Designing an antibody Fv against NAD kinase

A phenylalanine flanked by arginine and lysine stands out in a loop of the target, NAD kinase (nadK) from Syntrophomonas wolfei subsp. wolfei. The site also takes in an acidic loop, helices and strands. Every structure and binding effect here comes from a prediction model, not from measurement.

Target sequence: MKIILVNNRFKENTEKKAQEIAGQLSALNVEVIIDNGLDEPYAGTVDFIMVLGGDGTMLRAARRYGQRAIPVLGVNMGTVGFLSNIEINELAEYLPLILREEYSLEARMMLEVAVFQQQSLLTRVFCLNELLLRSNSPRMLSFALEISGQKLEPYRGDGLIVSTTTGSTAYSLSAGGPIADPQLDAFIVTPVASHIINKRPLVVSPEREISLHLLEEREAIIGIDGQIKMDFGAENRVLIKRAPHPLLMVNLKAKPFFTSIDRSLQRQ

Starting Fv: VH: EVQLVQSGAEVKKPGASVKVSCKASGYTFTNYWIHWVRQAPGQGLEWIGGINPSGGYTTYRRKFQGRVTMTADTSTSTVYMELSSLRSEDTAVYYCTRDYEGTYLVSPDYWGQGTLVTVSS VL: DVQVTQSPSSLSASVGDRVTITCRSSQSLADSYGDTFLSWYLHKPGKAPQLLIYGISNRFSGVPDRFSGSGSGTDFTLTISSLQPEDFATYYCLQGDHQPYTFGQGTKVEIK

In silico complex, binder last:
């Protein structure tokens, strides 16, 4: 069995813990590749991905590996979030189940985000939670939203969030979007400080294509999962679709979404 | 094995432009961002901007916006930084460095040897 | 802009000494997920900077155990437990949490 161990390189003292866990796995004849995120994702065949950290580490792992259809287990290292399944102190208890592949998988929709300059593709990224378009200056944005070629009335405000249902409990929630069941596939489109009173959050079919572009020259940013930031100007357009593959999240420990909502949100 | 090799020192007059090259080897060129950082005499390190060689996407520090242009040539695995309207305060050693994480300068790991650019009348 | 201030700006030390360098930011270096993009670099005249520490405390490949990093929020520390002849250099911290990305002004470590 070969496992990628995704380490949270942006928190203190993570290397020692990652090496300790790798030692435990190696003692069980598991081949371990430690991914600290400094280099390209491991390209070879693996059976399982173990993510050591909270939601932020899971988001990075999803962007690195989420399109490869490999089971991904979130192992919480401190703060309870929405994307971990077990706690680090429970890992030894669950290792036999992991090795015997006695677990279920939950598919989580991802976004495919393509940024263009005129007709040229500049970059394509995948994300688990959301794309944010926001102003990068004191001035508000004027921008166009199209859904499968249907042009909505112009938006004016600080920006817009396009999230997955998994992302409904992240930035979208703070901006007034609904909490969504992560087992649903949908886009949630949430305005940020809209100047237009009638712009409400929209829930959109995952089969739609969402397009954004600025209507005036302004300094703007596209944010991905709150972790990647890209400059965005009047010459740019972004296209958002459902990604080809969902993230396959491992479920070892029952973690009922609806009964845990208040507890998980309190820790944010 | 990872190497970033920069072009040689340049002497320029105020108002001119300079174009510094950074040739990458030992890794997949298009999978890593290249950032530029400079050090003026007696000063610390200052971030200028970065480029994604895969699609040519760039981000620039505001103070250089309008004077800096970064380009990439994937056939030669080379990034170029051009700085225009040079002033005496642009005298510095210019470094290229690589970083995997895209638009931030998160943890640049390998650096070029540096290129001294001197701006004097 | 986020300012990052190192202390001291220079120091004199002998081989075998324990050296501590601090880096203080003008605002917290944590993103919404609690991740901190703070790194430390070694720079010798005429050579490229070298990554020592990333993510506060993680040693880069090939960096000796005598180098360690710690800290949180606004206060960060690089420690060299037993200074070696090759460690006389200028050290920089880098914050990557807030654009524009900023380095500390540097700490020069000189032989006594």
């Amino acid at each position: 069995m070969k496992i990628i161990l995704v380490n949270n390189r942006f928190k203190e003292n993570t290397e020692k813990k990652a090496q300790e866990i790798a030692g435990q796995l190696s003692a069980l004849n598991v081949e371990v590749i430690i991914d600290n995120g400094l280099d390209e994702p491991y390209a070879g065949t693996v059976d399982f991905i173990m993510v050591l950290g909270g939601d932020g580490t899971m988001l990075r792992a999803a962007r690195r590996y989420g399109q490869r259809a490999i089971p991904v287990l979130g192992v919480n290292m401190g703060t309870v979030g929405f994307l971990s399944n077990i706690e680090i102190n429970e890992l030894a208890e669950y290792l036999p189940l992991i090795l015997r592949e006695e677990y279920s998988l939950e598919a989580r929709m991802m976004l495919e985000v393509a940024v263009f300059q005129q007709q040229s593709l500049l970059t394509r990224v995948f994300c688990l939670n959301e794309l944010l378009l926001r102003s990068n200056s004191p001035r508000m944005l004027s921008f166009a939203l199209e859904i499968s070629g249907q042009k909505l009335e112009p938006y004016r405000g600080d920006g817009l969030i396009v999230s997955t249902t998994t992302g409904s409990t992240a930035y979208s929630l703070s901006a007034g979007g609904p909490i969504a069941d992560p087992q649903l596939d949908a886009f949630i489109v949430t305005p940020v400080a809209s100047h237009i009173i009638n712009k409400r959050p929209l829930v959109v079919s995952p089969e739609r294509e969402i397009s954004l572009h600025l209507l005036e020259e302004r300094e703007a940013i596209i944010g991905i999962d709150g972790q990647i930031k890209m400059d965005f100007g009047a010459e740019n357009r972004v296209l958002i679709k459902r990604a080809p593959h969902p993230l396959l999240m491992v479920n070892l420990k029952a973690k009922p979404f609806f009964t845990s909502i208040d507890r998980s949100l309190q820790r944010q | 094995e990872v190497q970033l090799v920069q072009s040689g020192a340049e002497v320029k007059k105020p108002g001119a432009s300079v174009k510094v090259s950074c040739k990458a080897s030992g890794y997949t060129f298009t999978n890593y961002w290249i950032h530029w950082v400079r050090q003026a005499p007696g000063q610390g390190l200052e971030w200028i901007g970065g480029i994604n060689p895969s699609g040519g996407y760039t981000t620039y520090r505001r103070k250089f916006q309008g004077r800096v242009t970064m380009t990439a040539d994937t056939s030669t695995s080379t990034v170029y930084m051009e700085l225009s309207s040079l002033r005496s305060e642009d005298t510095a050693v210019y470094y290229c460095t690589r970083d995997y994480e895209g638009t931030y300068l998160v943890s640049p790991d390998y650096w070029g040897q540096g290129t001294l650019v001197t701006v004097s009348s | 802009d986020v300012q990052v201030t190192q202390s001291p700006s220079s120091l004199s030390a002998s081989v075998g000494d324990r050296v501590t360098i601090t880096c203080r930011s003008s605002q917290s270096l944590a993103d919404s997920y609690g991740d901190t993009f703070l790194s430390w670099y070694l720079h010798k005249p005429g050579k490229a900077p070298q990554l020592l520490i990333y993510g506060i405390s993680n040693r880069f490949s090939g960096v000796p155990d005598r180098f360690s990093g710690s800290g949180s929020g606004t206060d960060f520390t690089l420690t060299i437990s037993s200074l070696q002849p090759e460690d006389f250099a200028t050290y920089y911290c880098l914050q990557g949490d807030h654009q524009p990305y900023t380095f500390g002004q540097g700490t020069k470590v000189e032989i006594k």

Binder residues are marked HC (heavy chain) or LC (light chain), and unmarked residues are the target's. Numbering is sequential along each chain. Each mutant is compared with the parent, the best design so far.

HC Val106→Gly/LC Asp97→Thr removes a CDR-H3 side chain that rests on Phe10 and changes a CDR-L3 residue with no lasting contact. The predicted effect on binding is about neutral, and the parent stays. HC Gly106 only grazes Phe10, suggesting that the valine's packing is dispensable.

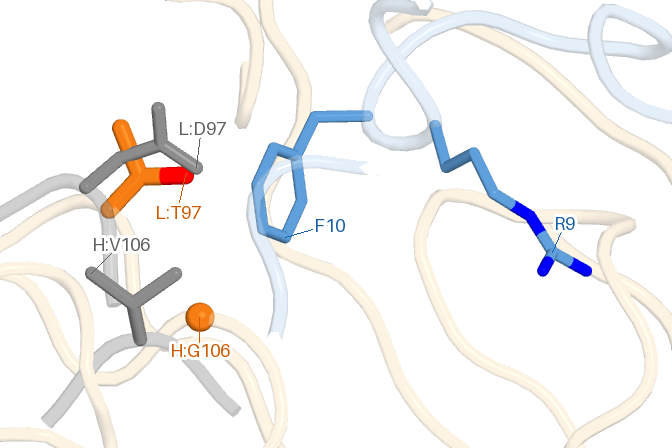
HC Val106→Gly/LC Asp97→Thr with Arg9 and Phe10, showing old side chains in gray, new ones in orange and target residues in blue. Throughout, dashed lines are the polar contacts of just the one model drawn; the description keeps to bonds found in a majority of the models.

LC Gly55→Ala/LC Asp97→Thr pairs the same CDR-L3 mutation with one at a CDR-L2 glycine that skims Arg9 and Phe10. The computed change in binding is a probable decrease, so neither is kept. LC Ala55 presses on Phe10, but the salt bridge from LC Asp31 to Arg60 disappears. The added methyl may nudge the binder out of position.

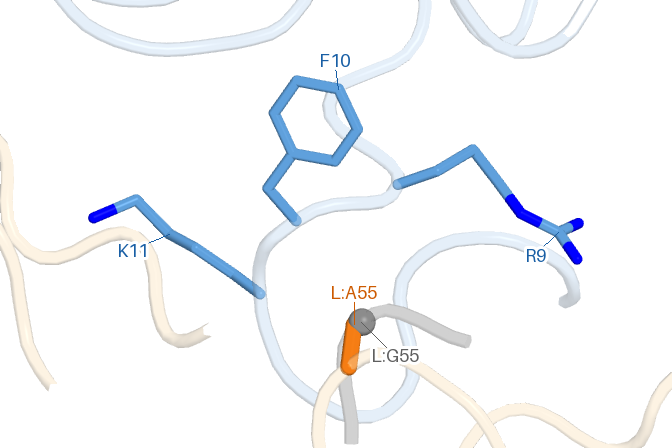
LC Gly55→Ala beside Arg9, Phe10 and Lys11.

LC Asp97→Thr/LC His98→Asp moves a negative charge along CDR-L3, between positions that make no consistent contact. With these mutations the complex is expected to form more readily, and the mutant becomes the parent. Neither new residue engages the target. Elsewhere, LC Tyr54 gains a hydrogen bond to Arg9 while HC Arg98 loses its salt bridge to Asp39, so the contacts offer no clear explanation.

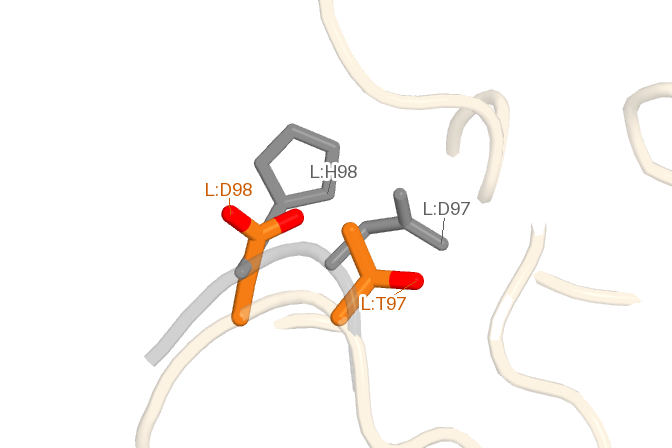
LC Asp97→Thr/LC His98→Asp, with no target residue near enough to draw.

LC Ala30→Val/LC Asp98→His enlarges a CDR-L1 residue and restores the histidine, both at positions without a regular target partner. According to the model, this likely diminishes binding greatly, and the parent stays. No reliable bound arrangement emerges. The histidine is tolerated in the starting design, so suspicion falls on the branched valine, which may distort CDR-L1.

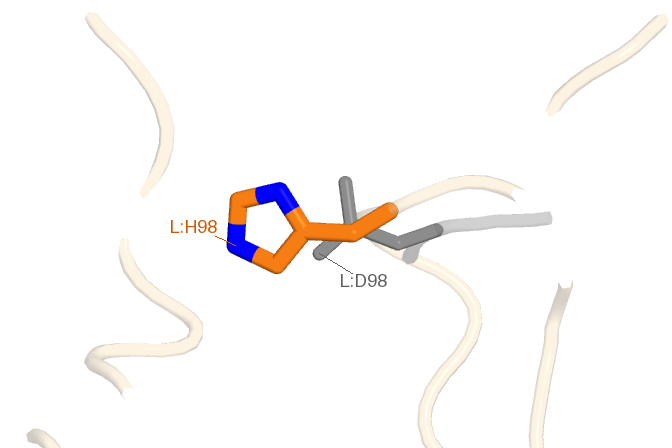
LC Asp98→His, with no target residue in range.

LC Gly34→Ser/LC Asp98→His combines that reversion with a mutation at a CDR-L1 glycine that brushes Phe10 and Lys11. The predicted effect on binding is slightly favorable, and both are carried forward. The serine touches as lightly as the glycine did. HC Arg98 regains its salt bridge to Asp39, which may outweigh some lost packing.

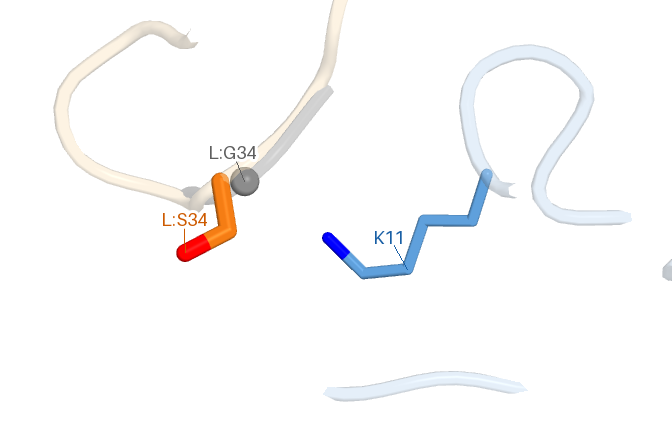
LC Gly34→Ser beside Lys11.

HC Asn31→Arg/LC Ser34→Gly replaces a CDR-H1 asparagine hydrogen-bonded to Glu40 and removes the serine near Phe10 and Lys11. Modelled binding shows a large decrease, and the mutant is dropped. The model cannot place the binder with confidence. Since earlier parents carry LC Gly34, the arginine is the likelier cause: although its charge complements Glu40, it may be too long or be repelled by Arg64.

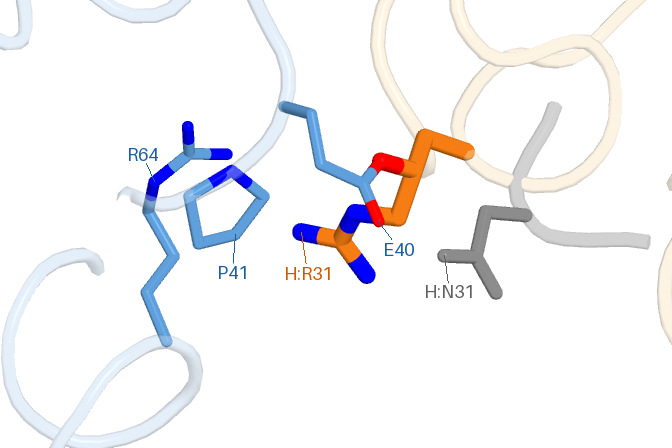
HC Asn31→Arg with Glu40, Pro41 and Arg64.

LC Tyr33→Trp/LC Ser34→Gly repeats the glycine reversion and enlarges a CDR-L1 ring lying against Asp55, Gly56, Leu59 and Gln227. The modelled complex probably forms less readily, so the parent stays. Tryptophan keeps the same packing and the hydrogen bonds to Lys11 and Asp225, leaving the result unexplained by the contacts.

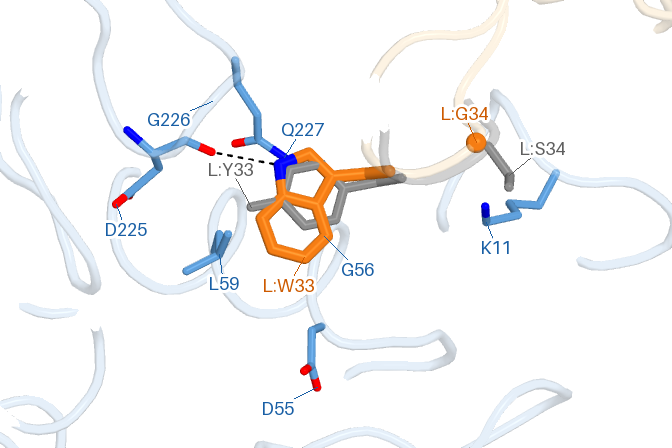
LC Tyr33→Trp/LC Ser34→Gly among Lys11, Asp55, Gly56, Leu59, Asp225 and Gln227.

HC Gly102→Asp/HC Val106→Phe/LC Ser34→Gly joins that reversion to mutations at two CDR-H3 positions that lack stable contacts in this parent. The model indicates that they likely enhance binding, and all three are kept. HC Asp102 leans on Ile228, while HC Phe106 finds no steady partner. Nearby, HC Glu101 forms a salt bridge with Arg60 and HC Leu105 packs against it. The loop may be settling against this helix, but no single mutation can be credited.

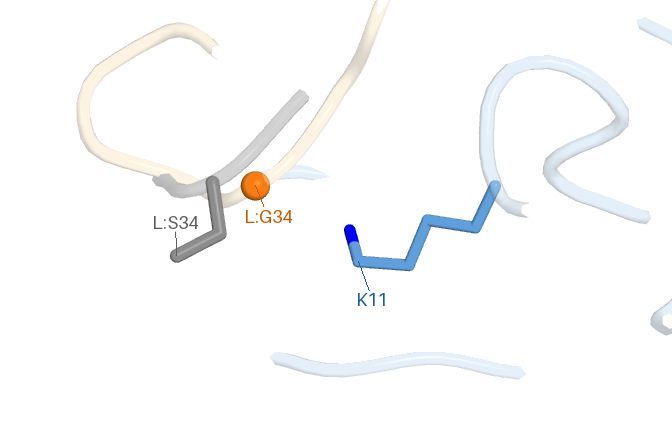
LC Ser34→Gly beside Lys11.

HC Asn52→Ser/LC Tyr54→Gln shortens a CDR-H2 residue that just reaches Thr123 and replaces a framework ring covering Arg9, Phe10 and Leu38. The predicted effect on binding is detrimental, and the parent stays. The serine makes no lasting contact, and the glutamine retains only Leu38. A broad aromatic face plausibly spans these side chains better, though the serine may share the blame.

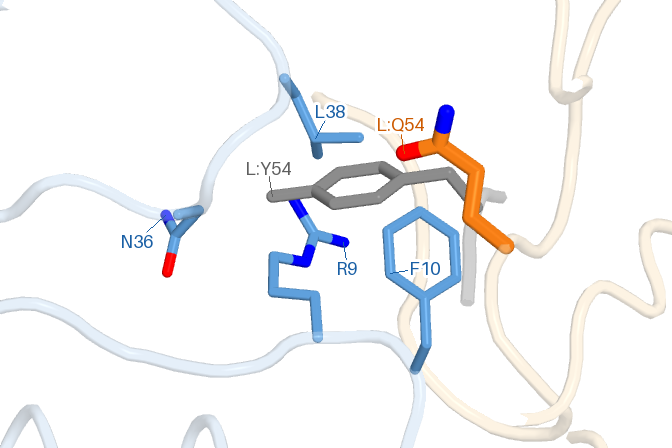
LC Tyr54→Gln with Arg9, Phe10, Asn36 and Leu38.

HC Tyr104→Gln/HC Asp109→Asn alters CDR-H3, where the tyrosine hydrogen-bonds to Gln227 and lies along it and Ile228, and the aspartate sits near the like-charged Asp39. Computed binding decreases, so neither is kept. HC Gln104 contacts Ile228 and bonds to the Lys229 backbone but gives up Gln227, while HC Asn109 grazes Leu38 and Asp39. Losing the ring may cost more than easing the repulsion returns.

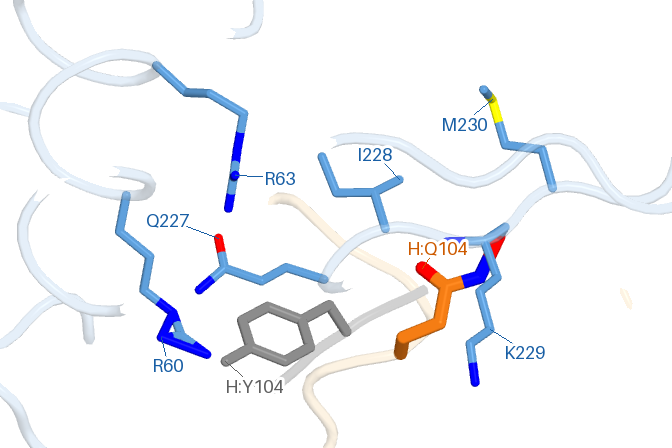
HC Tyr104→Gln with Arg60, Gln227, Ile228 and Lys229.

HC Asp102→Gly/LC Ser32→Asp removes the side chain on Ile228 and puts a charge where a CDR-L1 serine skims Gly226. With these mutations the complex is predicted to form more readily, and the mutant becomes the parent. HC Gly102 loses the contact, while LC Asp32 hydrogen-bonds to Tyr171. A carboxylate is a good acceptor for a tyrosine hydroxyl, which may explain the gain, although the glycine could also contribute.

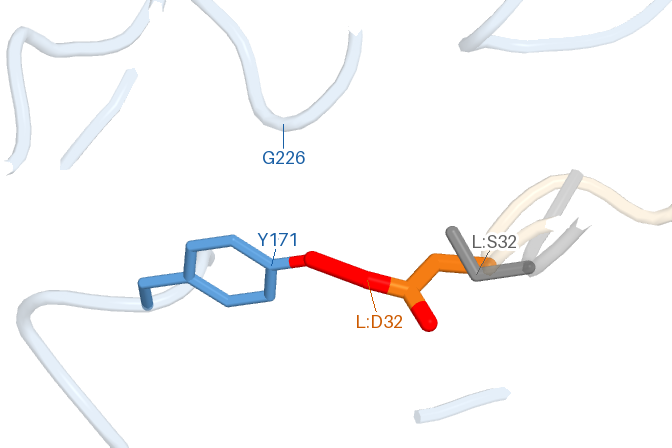
LC Ser32→Asp with Tyr171 and Gly226.

HC Tyr57→Trp/LC His98→Asp replaces a CDR-H2 tyrosine that rests on Leu122 and Met230 and bonds to the Asp231 backbone, along with the unengaged histidine. By the model's account, this likely has little effect on binding, and the parent stays. Tryptophan adds packing on Lys229 but forfeits the hydrogen bond, perhaps an even trade. LC Asp98 scarcely reaches Lys229.

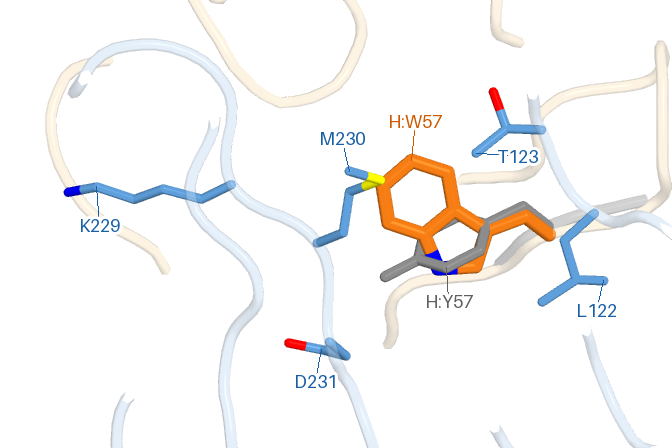
HC Tyr57→Trp with Leu122, Thr123, Lys229, Met230 and Asp231.

LC Ser57→Thr adds a methyl to a CDR-L2 residue in glancing contact with Glu12 and Asn13. The predicted effect on binding is about neutral, and it is not kept. Threonine touches the same residues just as lightly, presumably too far toward the rim to matter.

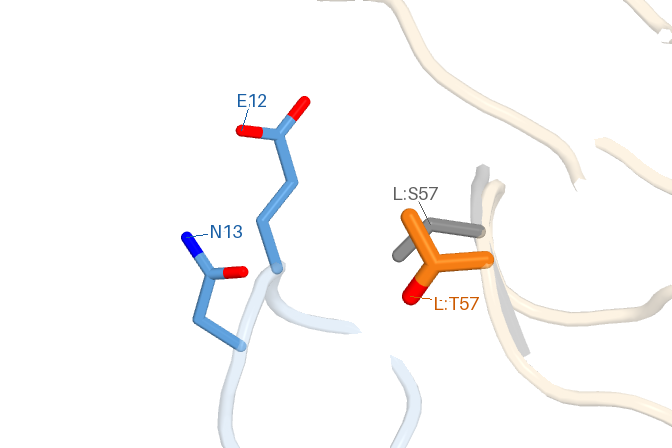
LC Ser57→Thr beside Glu12 and Asn13.

HC Trp33→Tyr/HC Ser107→Ala/LC His98→Asp changes three residues, of which only the CDR-H3 serine touches the target, faintly, at Phe10 and Leu38. Computed binding shows essentially no change, and the parent stays. The tyrosine remains unengaged, the alanine brushes Leu38, and LC Asp98 forms a salt bridge with Lys229. That bridge may barely repay the cost of taking its charges out of water.

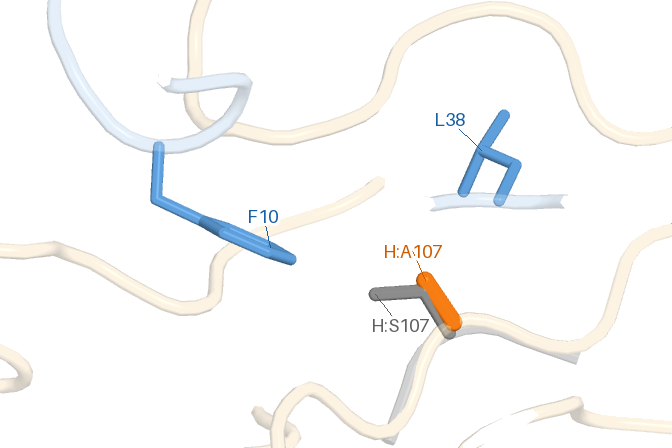
HC Ser107→Ala with Phe10 and Leu38.

HC Trp33→Tyr/HC Tyr57→Trp/LC His98→Asp revisits two positions without steady contacts and the tyrosine on Leu122, Met230 and Asp231. The complex is expected to form about as readily, so the parent stays. HC Trp57 spreads over those residues and Thr123, and LC Asp98 again pairs with Lys229. Lost hydrogen bonds to Asp231, Asp39 and Tyr171 may cancel these gains.

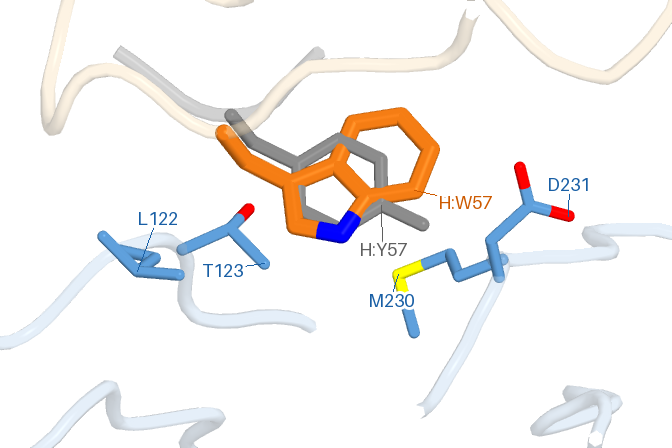
HC Tyr57→Trp with Leu122, Thr123, Met230 and Asp231.

The best design overall carries HC Val106→Phe/LC Ser32→Asp/LC Asp97→Thr. It is predicted to bind far better than the start, with a confidently modelled interface.

Final Fv: VH: EVQLVQSGAEVKKPGASVKVSCKASGYTFTNYWIHWVRQAPGQGLEWIGGINPSGGYTTYRRKFQGRVTMTADTSTSTVYMELSSLRSEDTAVYYCTRDYEGTYLFSPDYWGQGTLVTVSS VL: DVQVTQSPSSLSASVGDRVTITCRSSQSLADDYGDTFLSWYLHKPGKAPQLLIYGISNRFSGVPDRFSGSGSGTDFTLTISSLQPEDFATYYCLQGTHQPYTFGQGTKVEIK

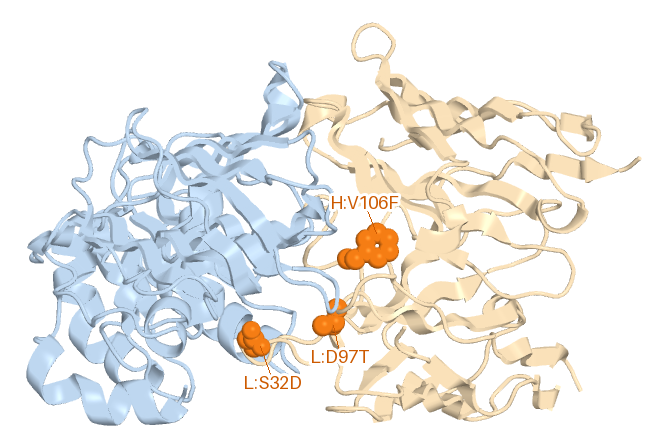
The whole final complex, with the target pale blue, the binder pale orange and side chains that differ from the start as orange spheres.

Against this target, the predictions favor aromatic side chains surrounded by polar partners. LC Phe37, LC Tyr54 and HC Leu105 gather around Phe10, and LC Tyr33 lies against Gly56 and Leu59. HC Tyr104 and HC Tyr57 cover the strands, with tryptophan tolerated at the latter position. The acidic loop at Asp39 and Glu40 takes the rings of HC Tyr32 and HC Tyr100, a neutral amide at HC Asn31 and a positive charge at HC Arg98. Carboxylates suit LC Asp32 opposite Tyr171, LC Asp35 opposite Lys11 and HC Glu101 opposite Arg60. HC Phe106 and LC Thr97 make no steady contact, so any benefit from them is probably indirect.

The predictions disfavor mutants that put glutamine in place of LC Tyr54 or HC Tyr104, and especially those with arginine at HC Asn31 or valine at LC Ala30. Extra bulk at LC Gly55 or LC Tyr33 is probably best avoided too. Each of these cautions is inferred from a mutant that also carries a second mutation.